# Design review: a minibinder against a Nocardioidaceae agglutinin cell wall attachment protein

The surface covered by this binder consisted of loops bearing aromatic side chains, flanked by helices carrying leucines and charged residues. It belonged to an agglutinin cell wall attachment protein from Nocardioidaceae, of which the sequence below may be a single domain.

Target sequence: MTVPPVVRQEQLIDEIALHLADEVEGDWSTLVFNHRNLSMFFTGRIDVHRPDGSFAYARPPETILALTDELRRVMYEPGRGAWFSARWTIASGEGEGEKNTTKVVFNYDDEPVWRWPAHPGLYALDLETFPRDEDRIPAWLRQKVNGARRTL

The binder was 69 residues long and met this surface mainly through its second and third helices.

Starting design: MSDKEKLLESIREAIAKLKEKFPDGDVSDEERNLKRIEKWVKAAPGFSERKLKILSAFIKAFLEFLESN

All structures and changes in binding were computed predictions, not laboratory measurements. Each candidate was made from the best design so far, called the reference, and compared with it. Changed residues always belong to the binder, and the partners they touched belong to the target.

## 1. S28E and F58Y

Ser28 in helix 2 grazed target Arg59, while Phe58 in helix 3 lay against Phe41, His119 and Leu122. With both changes, predicted binding stayed about level, and the starting design remained the reference. Glu28 formed a salt bridge with Arg59 and Tyr58 kept the same partners, with no evident net benefit.

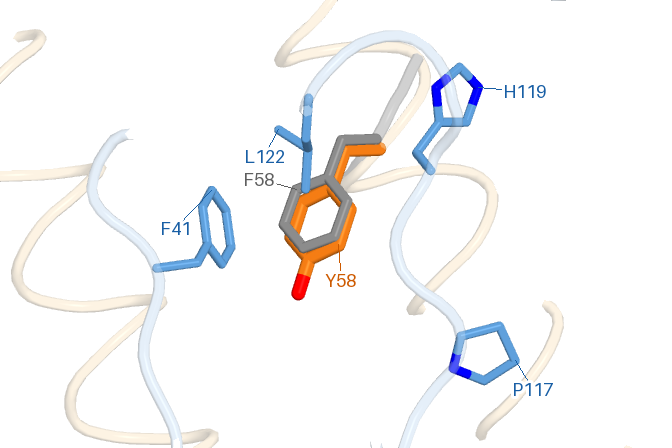
F58Y beside target Phe41, His119 and Leu122, with the old side chain gray, the new one orange and target residues blue. Here and below, any dashes link polar atoms that lie close in one sampled model; some don't hold up in repeat predictions, and the text doesn't count them.

## 2. F58R

Arginine replaced the ring that rested on target Phe41, His119 and Leu122. Introducing it was predicted to lower binding, and it was not kept. The binder could not be placed reliably, so no contacts explained the result, though a charge plausibly suited this largely nonpolar patch poorly.

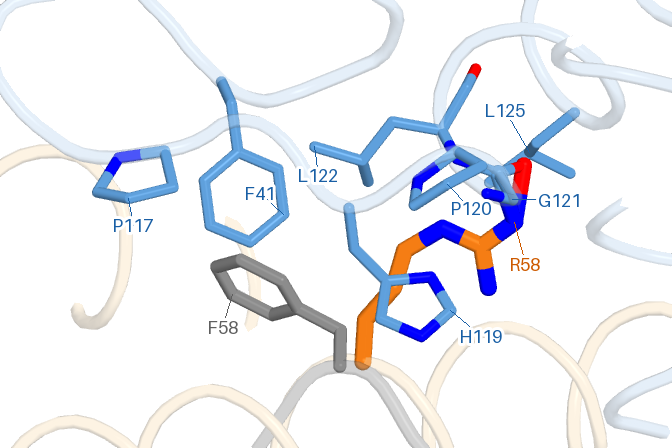
F58R among target Phe41, His119, Leu122 and Leu125.

## 3. N33S and R50F

Asn33 in helix 2 touched target Phe41 and Phe42 and hydrogen-bonded to the Phe42 backbone; Arg50 in helix 3 made a salt bridge with Glu128. The computed verdict was beneficial, and this candidate became the reference.

Ser33 preserved the asparagine's contacts with less bulk, while Phe50 lay against Glu128 and Leu152. Elsewhere, binder Leu18 reached Trp116 and binder Phe62 reached Phe41. A closer fit or the added nonpolar surface may have helped, but neither change was tried alone.

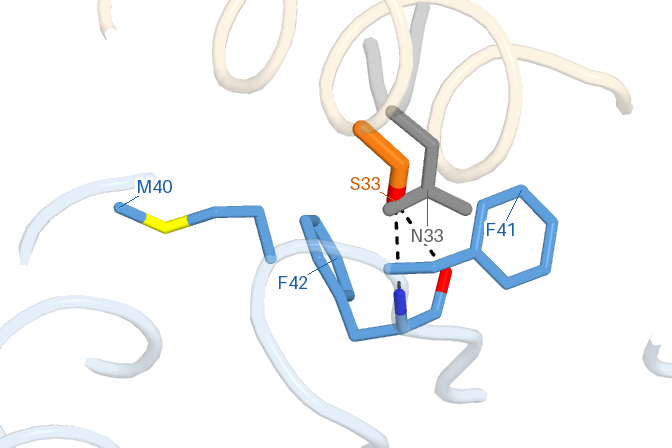
N33S beside target Met40, Phe41 and Phe42.

## 4. S33E

Ser33 sat against target Phe41 and Phe42, bonded to the latter's backbone. With glutamate there, the modelled interaction suffered badly, and serine stayed. No dependable binding arrangement emerged. A long, charged side chain probably could not fit so close to the target's main chain.

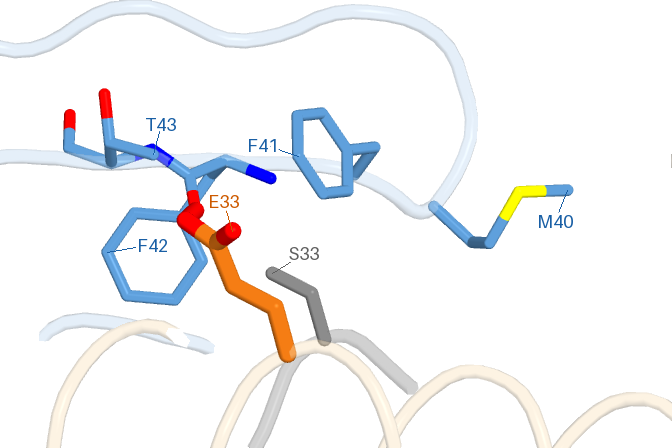
S33E alongside the target loop from Met40 to Thr43.

## 5. S28G and S33I

In the reference, Ser28 hydrogen-bonded to target Arg59 and Ser33 to the Phe42 backbone. The candidate's predicted affinity declined, and it was set aside. Gly28 bonded to Arg59 through its backbone, while Ile33 touched Phe41, Phe42 and Trp116 without the serine's hydrogen bond. Losing that bond may have mattered, as may glycine's tendency to loosen a helix.

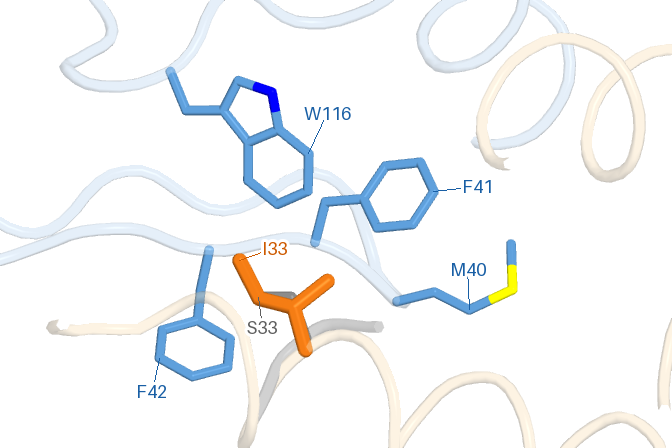
S33I with target Met40, Phe41, Phe42 and Trp116.

## 6. F58R and F65L

Both positions lay in helix 3, where Phe58 contacted target Phe41, His119 and Leu122, and Phe65 covered Trp116 and Pro117. Given these changes, predicted binding dropped sharply, and the reference stood. The binder's placement was too uncertain to read contacts from. F58R had already been unfavorable alone, and removing another ring may have compounded the loss.

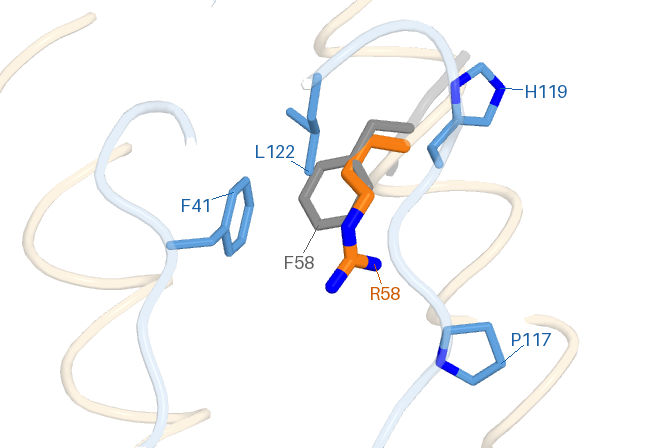
F58R with target Phe41, Pro117, His119 and Leu122.

## 7. S28E and R36S

Ser28 hydrogen-bonded to target Arg59. Arg36, further along helix 2, lay across Met40 and Phe42, bonded to the Met40 backbone and paired with Asp69. Introducing the two changes lowered predicted binding greatly, and neither was kept.

Glu28 again bridged to Arg59, but Ser36 only brushed Met40. Since S28E had been tolerated in candidate 1, the likelier cause was the loss of arginine's reach and positive charge.

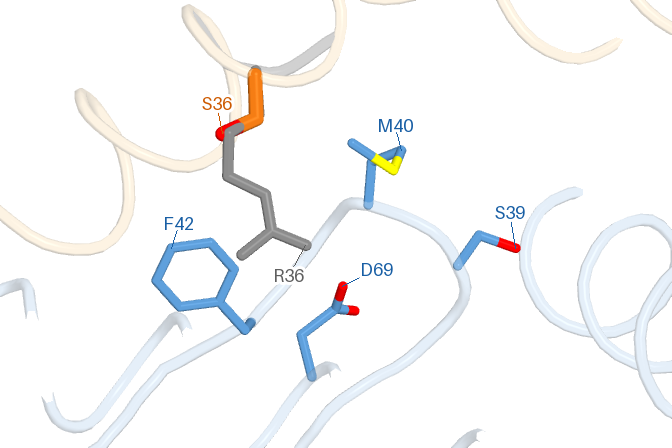
R36S near target Ser39, Met40, Phe42 and Asp69.

## 8. D29E and F58Y

Asp29 in helix 2 fitted against target Phe42, Thr43 and Gly44, hydrogen-bonding to the Gly44 backbone; Phe58 touched Phe41, His119 and Leu122. The predicted effect was strongly detrimental, leaving the reference in place.

Glu29 kept the bond and gained a salt bridge with Arg45, but left Phe42 and Thr43. Tyr58 retained its partners. The longer acid may have spoiled a close fit, although a cost from tyrosine could not be excluded.

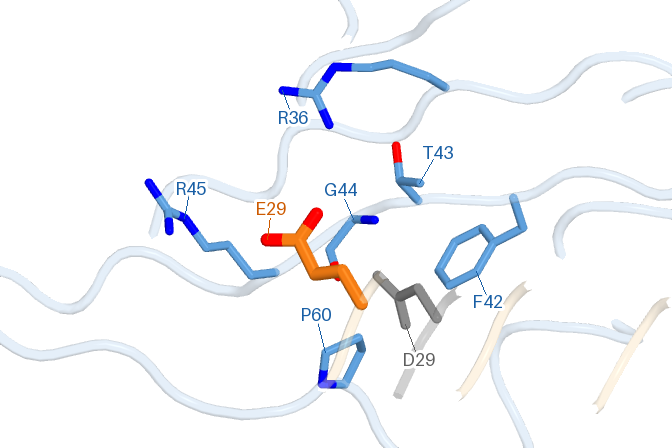
D29E with target Phe42, Thr43, Gly44 and Arg45.

## 9. L18A and D29G

Leu18 in helix 1 touched target Trp116, and Asp29 held the loop from Phe42 to Gly44. The computed interaction suffered, and both changes were discarded. Ala18 made no consistent contact, and Gly29 merely skimmed Phe42, without the bond to Gly44. Either truncation could have accounted for the decline by removing interface contacts.

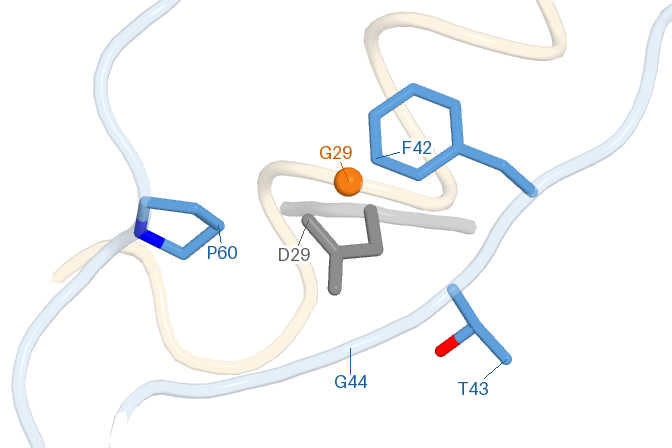
D29G near target Phe42, Thr43, Gly44 and Pro60.

## 10. I54V and A61E

In helix 3, Ile54 rested on target Gly121, Leu125 and Leu152, and Ala61 on His119. In silico, affinity improved greatly over the reference, and both changes were carried forward.

Val54 kept the isoleucine's partners and added Leu122, while Glu61 still touched His119. Binder Phe50 also gained Ala124. The smaller valine may have let helix 3 settle more closely against the target helix, but its contribution was not separated from that of Glu61.

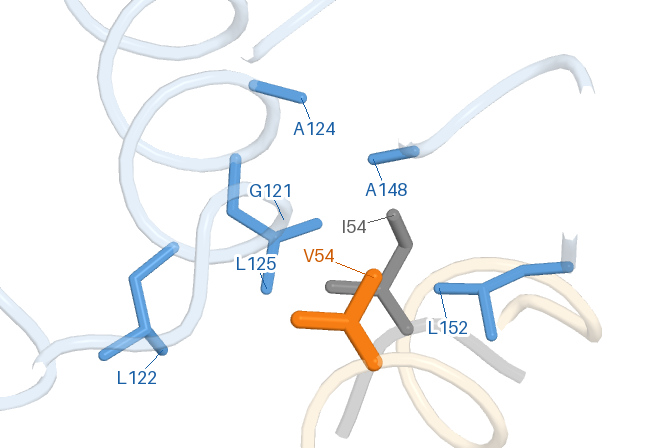
I54V among target Gly121, Leu122, Leu125 and Leu152.

## 11. S28I

Ser28, at the start of helix 2, now simply leaned on target Arg59. With isoleucine there, predicted binding rose, and the candidate became the reference. Ile28 contacted both Arg59 and Pro60, and binder Glu30 gained Phe41. A larger nonpolar side chain probably suited the proline ring and the hydrocarbon part of the arginine.

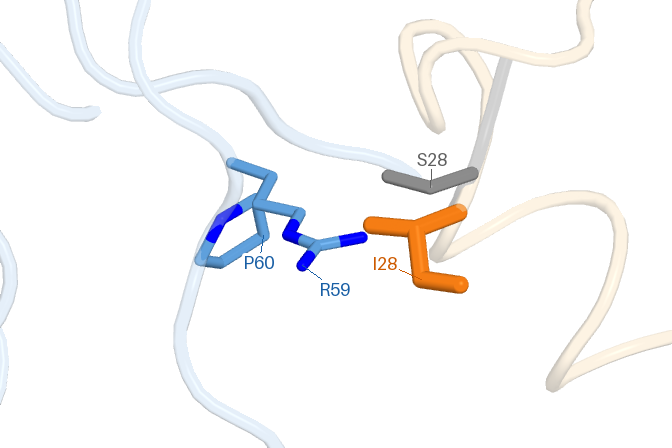
S28I beside target Arg59 and Pro60.

## 12. I37T and A57S

Ile37 in helix 2 touched target Met40, and Ala57 in helix 3 touched His119. Introducing the two hydroxyl side chains was predicted to lower binding, so the reference held. Thr37 still met Met40 and Ser57 added a hydrogen bond to His119, but binder Phe62 lost Phe41. Threonine may have been a poorer partner for the nonpolar methionine, though the contacts did not settle the cause.

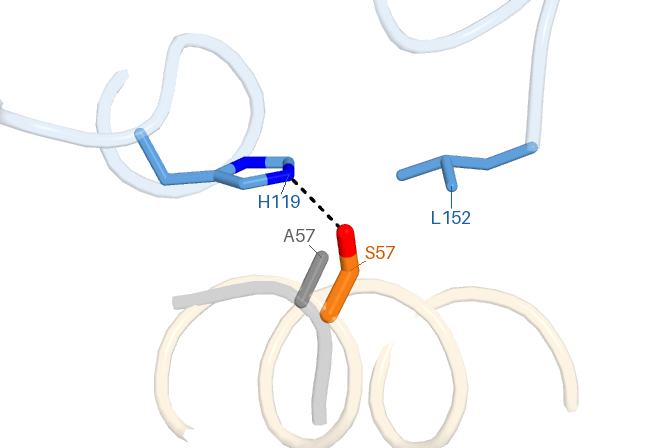
A57S with target His119 and Leu152.

## 13. I37T and F58R

Ile37 lay on target Met40, and Phe58 on Phe41, His119 and Leu122. The computed verdict on this pair was severely detrimental, and it was not adopted. Thr37 shifted to Phe41, while Arg58 kept the phenylalanine's neighbors. As with the earlier F58R candidates, burying a charge was a likely cost: touching the same residues need not mean matching their chemistry.

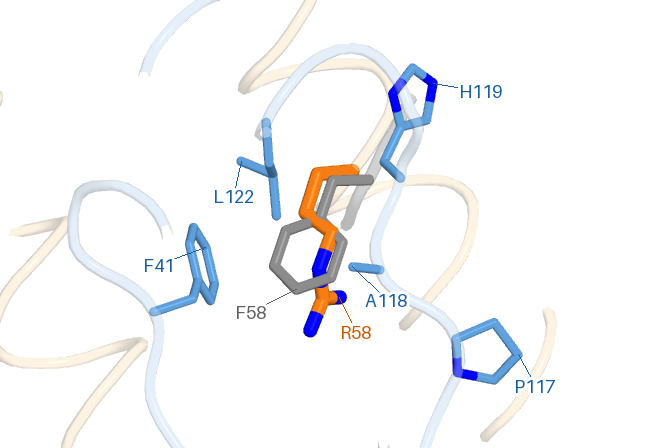
F58R near target Phe41, Ala118, His119 and Leu122.

## 14. D29N and W40F

Asp29 contacted target Phe42 and Thr43 and bonded to the Gly44 backbone; Trp40, also in helix 2, covered Met40. The modelled interaction was essentially unaffected, and the reference was retained. Asn29 and Phe40 reproduced those contacts. This suggested that length and hydrogen bonding mattered more than charge at binder position 29, and that a smaller ring sufficed at position 40.

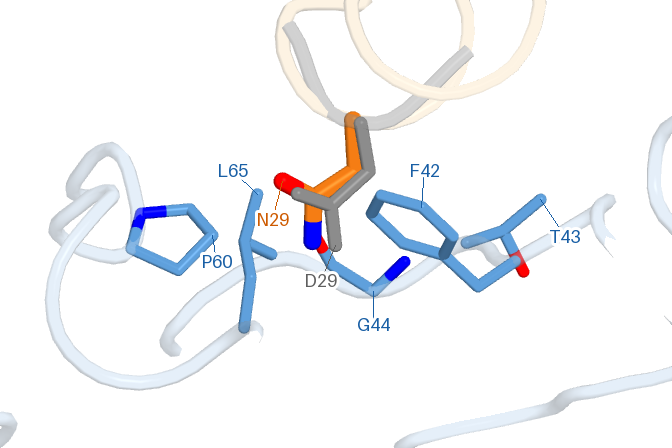
D29N beside target Phe42, Thr43 and Gly44.

## 15. V54I and F58Y

Val54 touched target Gly121, Leu122, Leu125 and Leu152, next to Phe58 on Phe41, His119 and Leu122. Predicted affinity declined steeply relative to the reference, which stayed. Ile54 lost Leu122, whereas Tyr58 kept its partners. Together with candidate 10, this pointed to a preference for valine, although two enlarged neighbors may also have crowded each other.

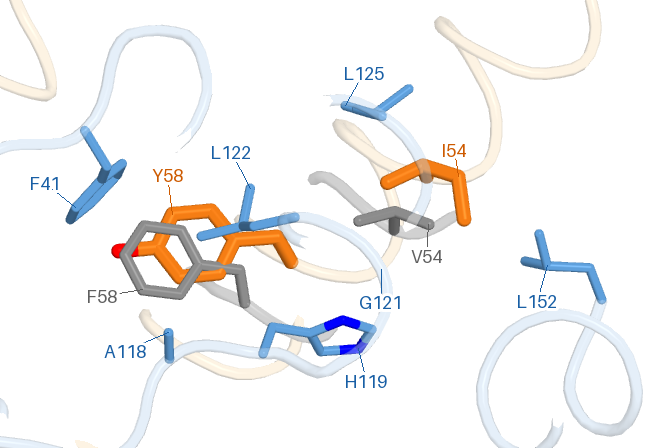
V54I and F58Y with target Phe41, His119, Gly121, Leu122, Leu125 and Leu152.

## 16. A57S and F65L

Ala57 sat against target His119, and Phe65 against Trp116 and Pro117. With these changes, predicted binding stayed roughly level, and neither was carried forward. Ser57 hydrogen-bonded to His119, and Leu65 kept Trp116 but not Pro117. Leucine apparently gave enough nonpolar cover, and the tolerance of Ser57 made I37T the likelier liability in candidate 12.

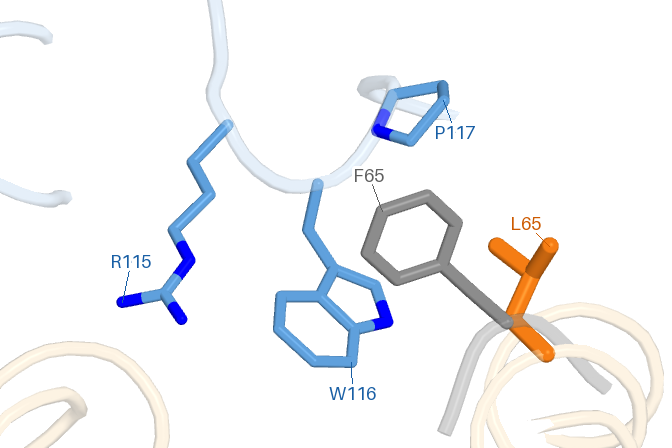
F65L beside target Arg115, Trp116 and Pro117.

## 17. F50Y and E61N

Phe50 nestled among target Ala124, Leu125, Ala148, Arg149 and Leu152, while Glu61 only grazed Pro117 and His119. Introducing both changes lowered computed binding, and the reference stood. Tyr50 retained just Leu125 and Leu152, and Asn61 made glancing contact with His119. The added hydroxyl may have displaced the ring from a mostly nonpolar site, though the lost charge at position 61 could also have contributed.

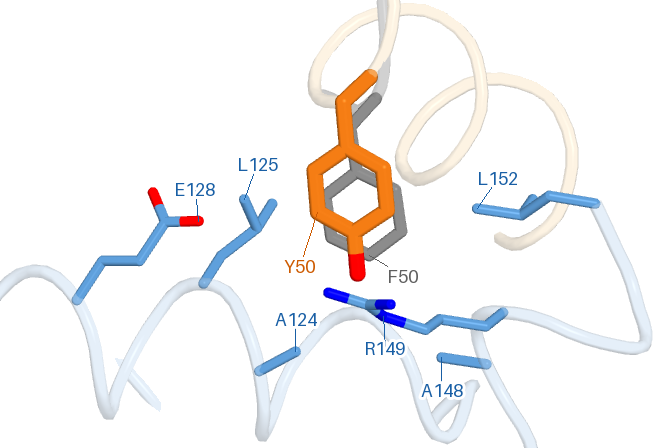
F50Y among target Ala124, Leu125, Ala148, Arg149 and Leu152.

## 18. F65M and L66V

Near the end of helix 3, Phe65 touched target Trp116 and Pro117, and Leu66 touched Trp116. The predicted effect was inconsequential, and the reference was unchanged. Met65 and Val66 kept those partners, although binder Glu30 lost its hydrogen bond to Trp116. This edge of the interface seemed to accept several nonpolar shapes.

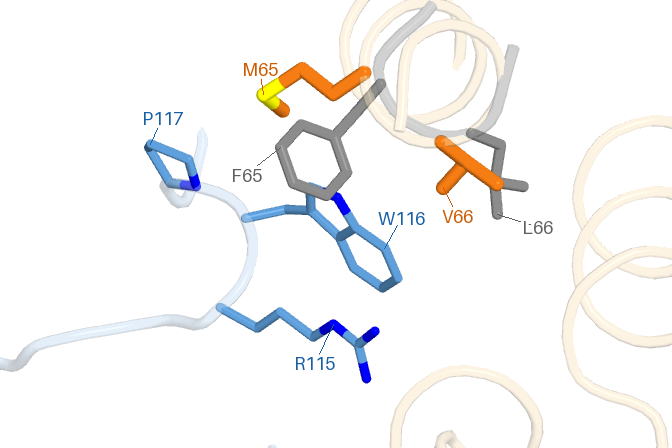
F65M and L66V beside target Arg115, Trp116 and Pro117.

## The best design and what the target wants

Candidate 11 was the best design overall. It carried S28I, N33S, R50F, I54V and A61E, its interface was modelled with confidence, and its predicted binding was far better than that of the starting design.

Final design: MSDKEKLLESIREAIAKLKEKFPDGDVIDEERSLKRIEKWVKAAPGFSEFKLKVLSAFIKEFLEFLESN

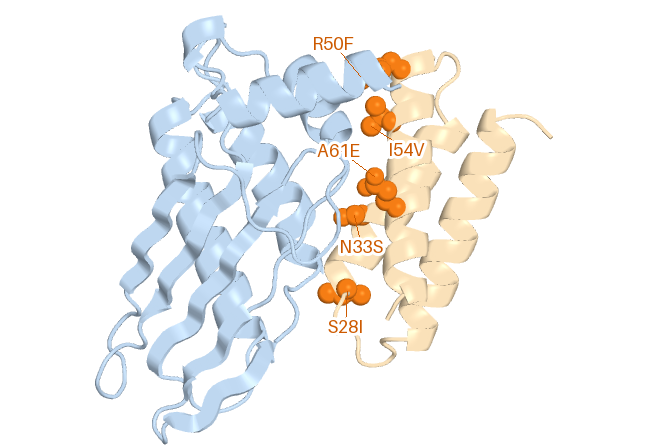
The whole final complex, with the target pale blue, the binder pale orange and side chains that differ from the start as orange spheres.

Along binder helix 2, the predictions favored a close polar fit to the target backbone from Ser39 to Gly44. That meant aspartate or asparagine at position 29, a small hydrogen-bonding residue such as serine at 33, and arginine at 36, which also reached target Asp69. Nonpolar residues flanked these: isoleucine at 28 against target Arg59 and Pro60, the only gain traced to a single change, and isoleucine at 37 with an aromatic ring at 40 over target Met40.

Along helix 3, they favored nonpolar side chains of particular sizes: phenylalanine at 50 and valine at 54 against the target's helical leucines, and phenylalanine at 58 against target Phe41, His119 and Leu122. Binder Leu18, Phe22, Val27, Phe62, Phe65 and Leu66 surrounded target Trp116, with latitude in shape at 65 and 66.

The clearest things to avoid were arginine at binder position 58 and glutamate at 33, each unfavorable alone. Paired changes also argued, less directly, against glycine or glutamate at 29, isoleucine at 33 or 54, serine at 36, threonine at 37 and tyrosine at 50, while tyrosine at 58 never accompanied a gain. Overall, the predictions favored snug nonpolar packing around preserved hydrogen bonds to the target backbone over additional salt bridges.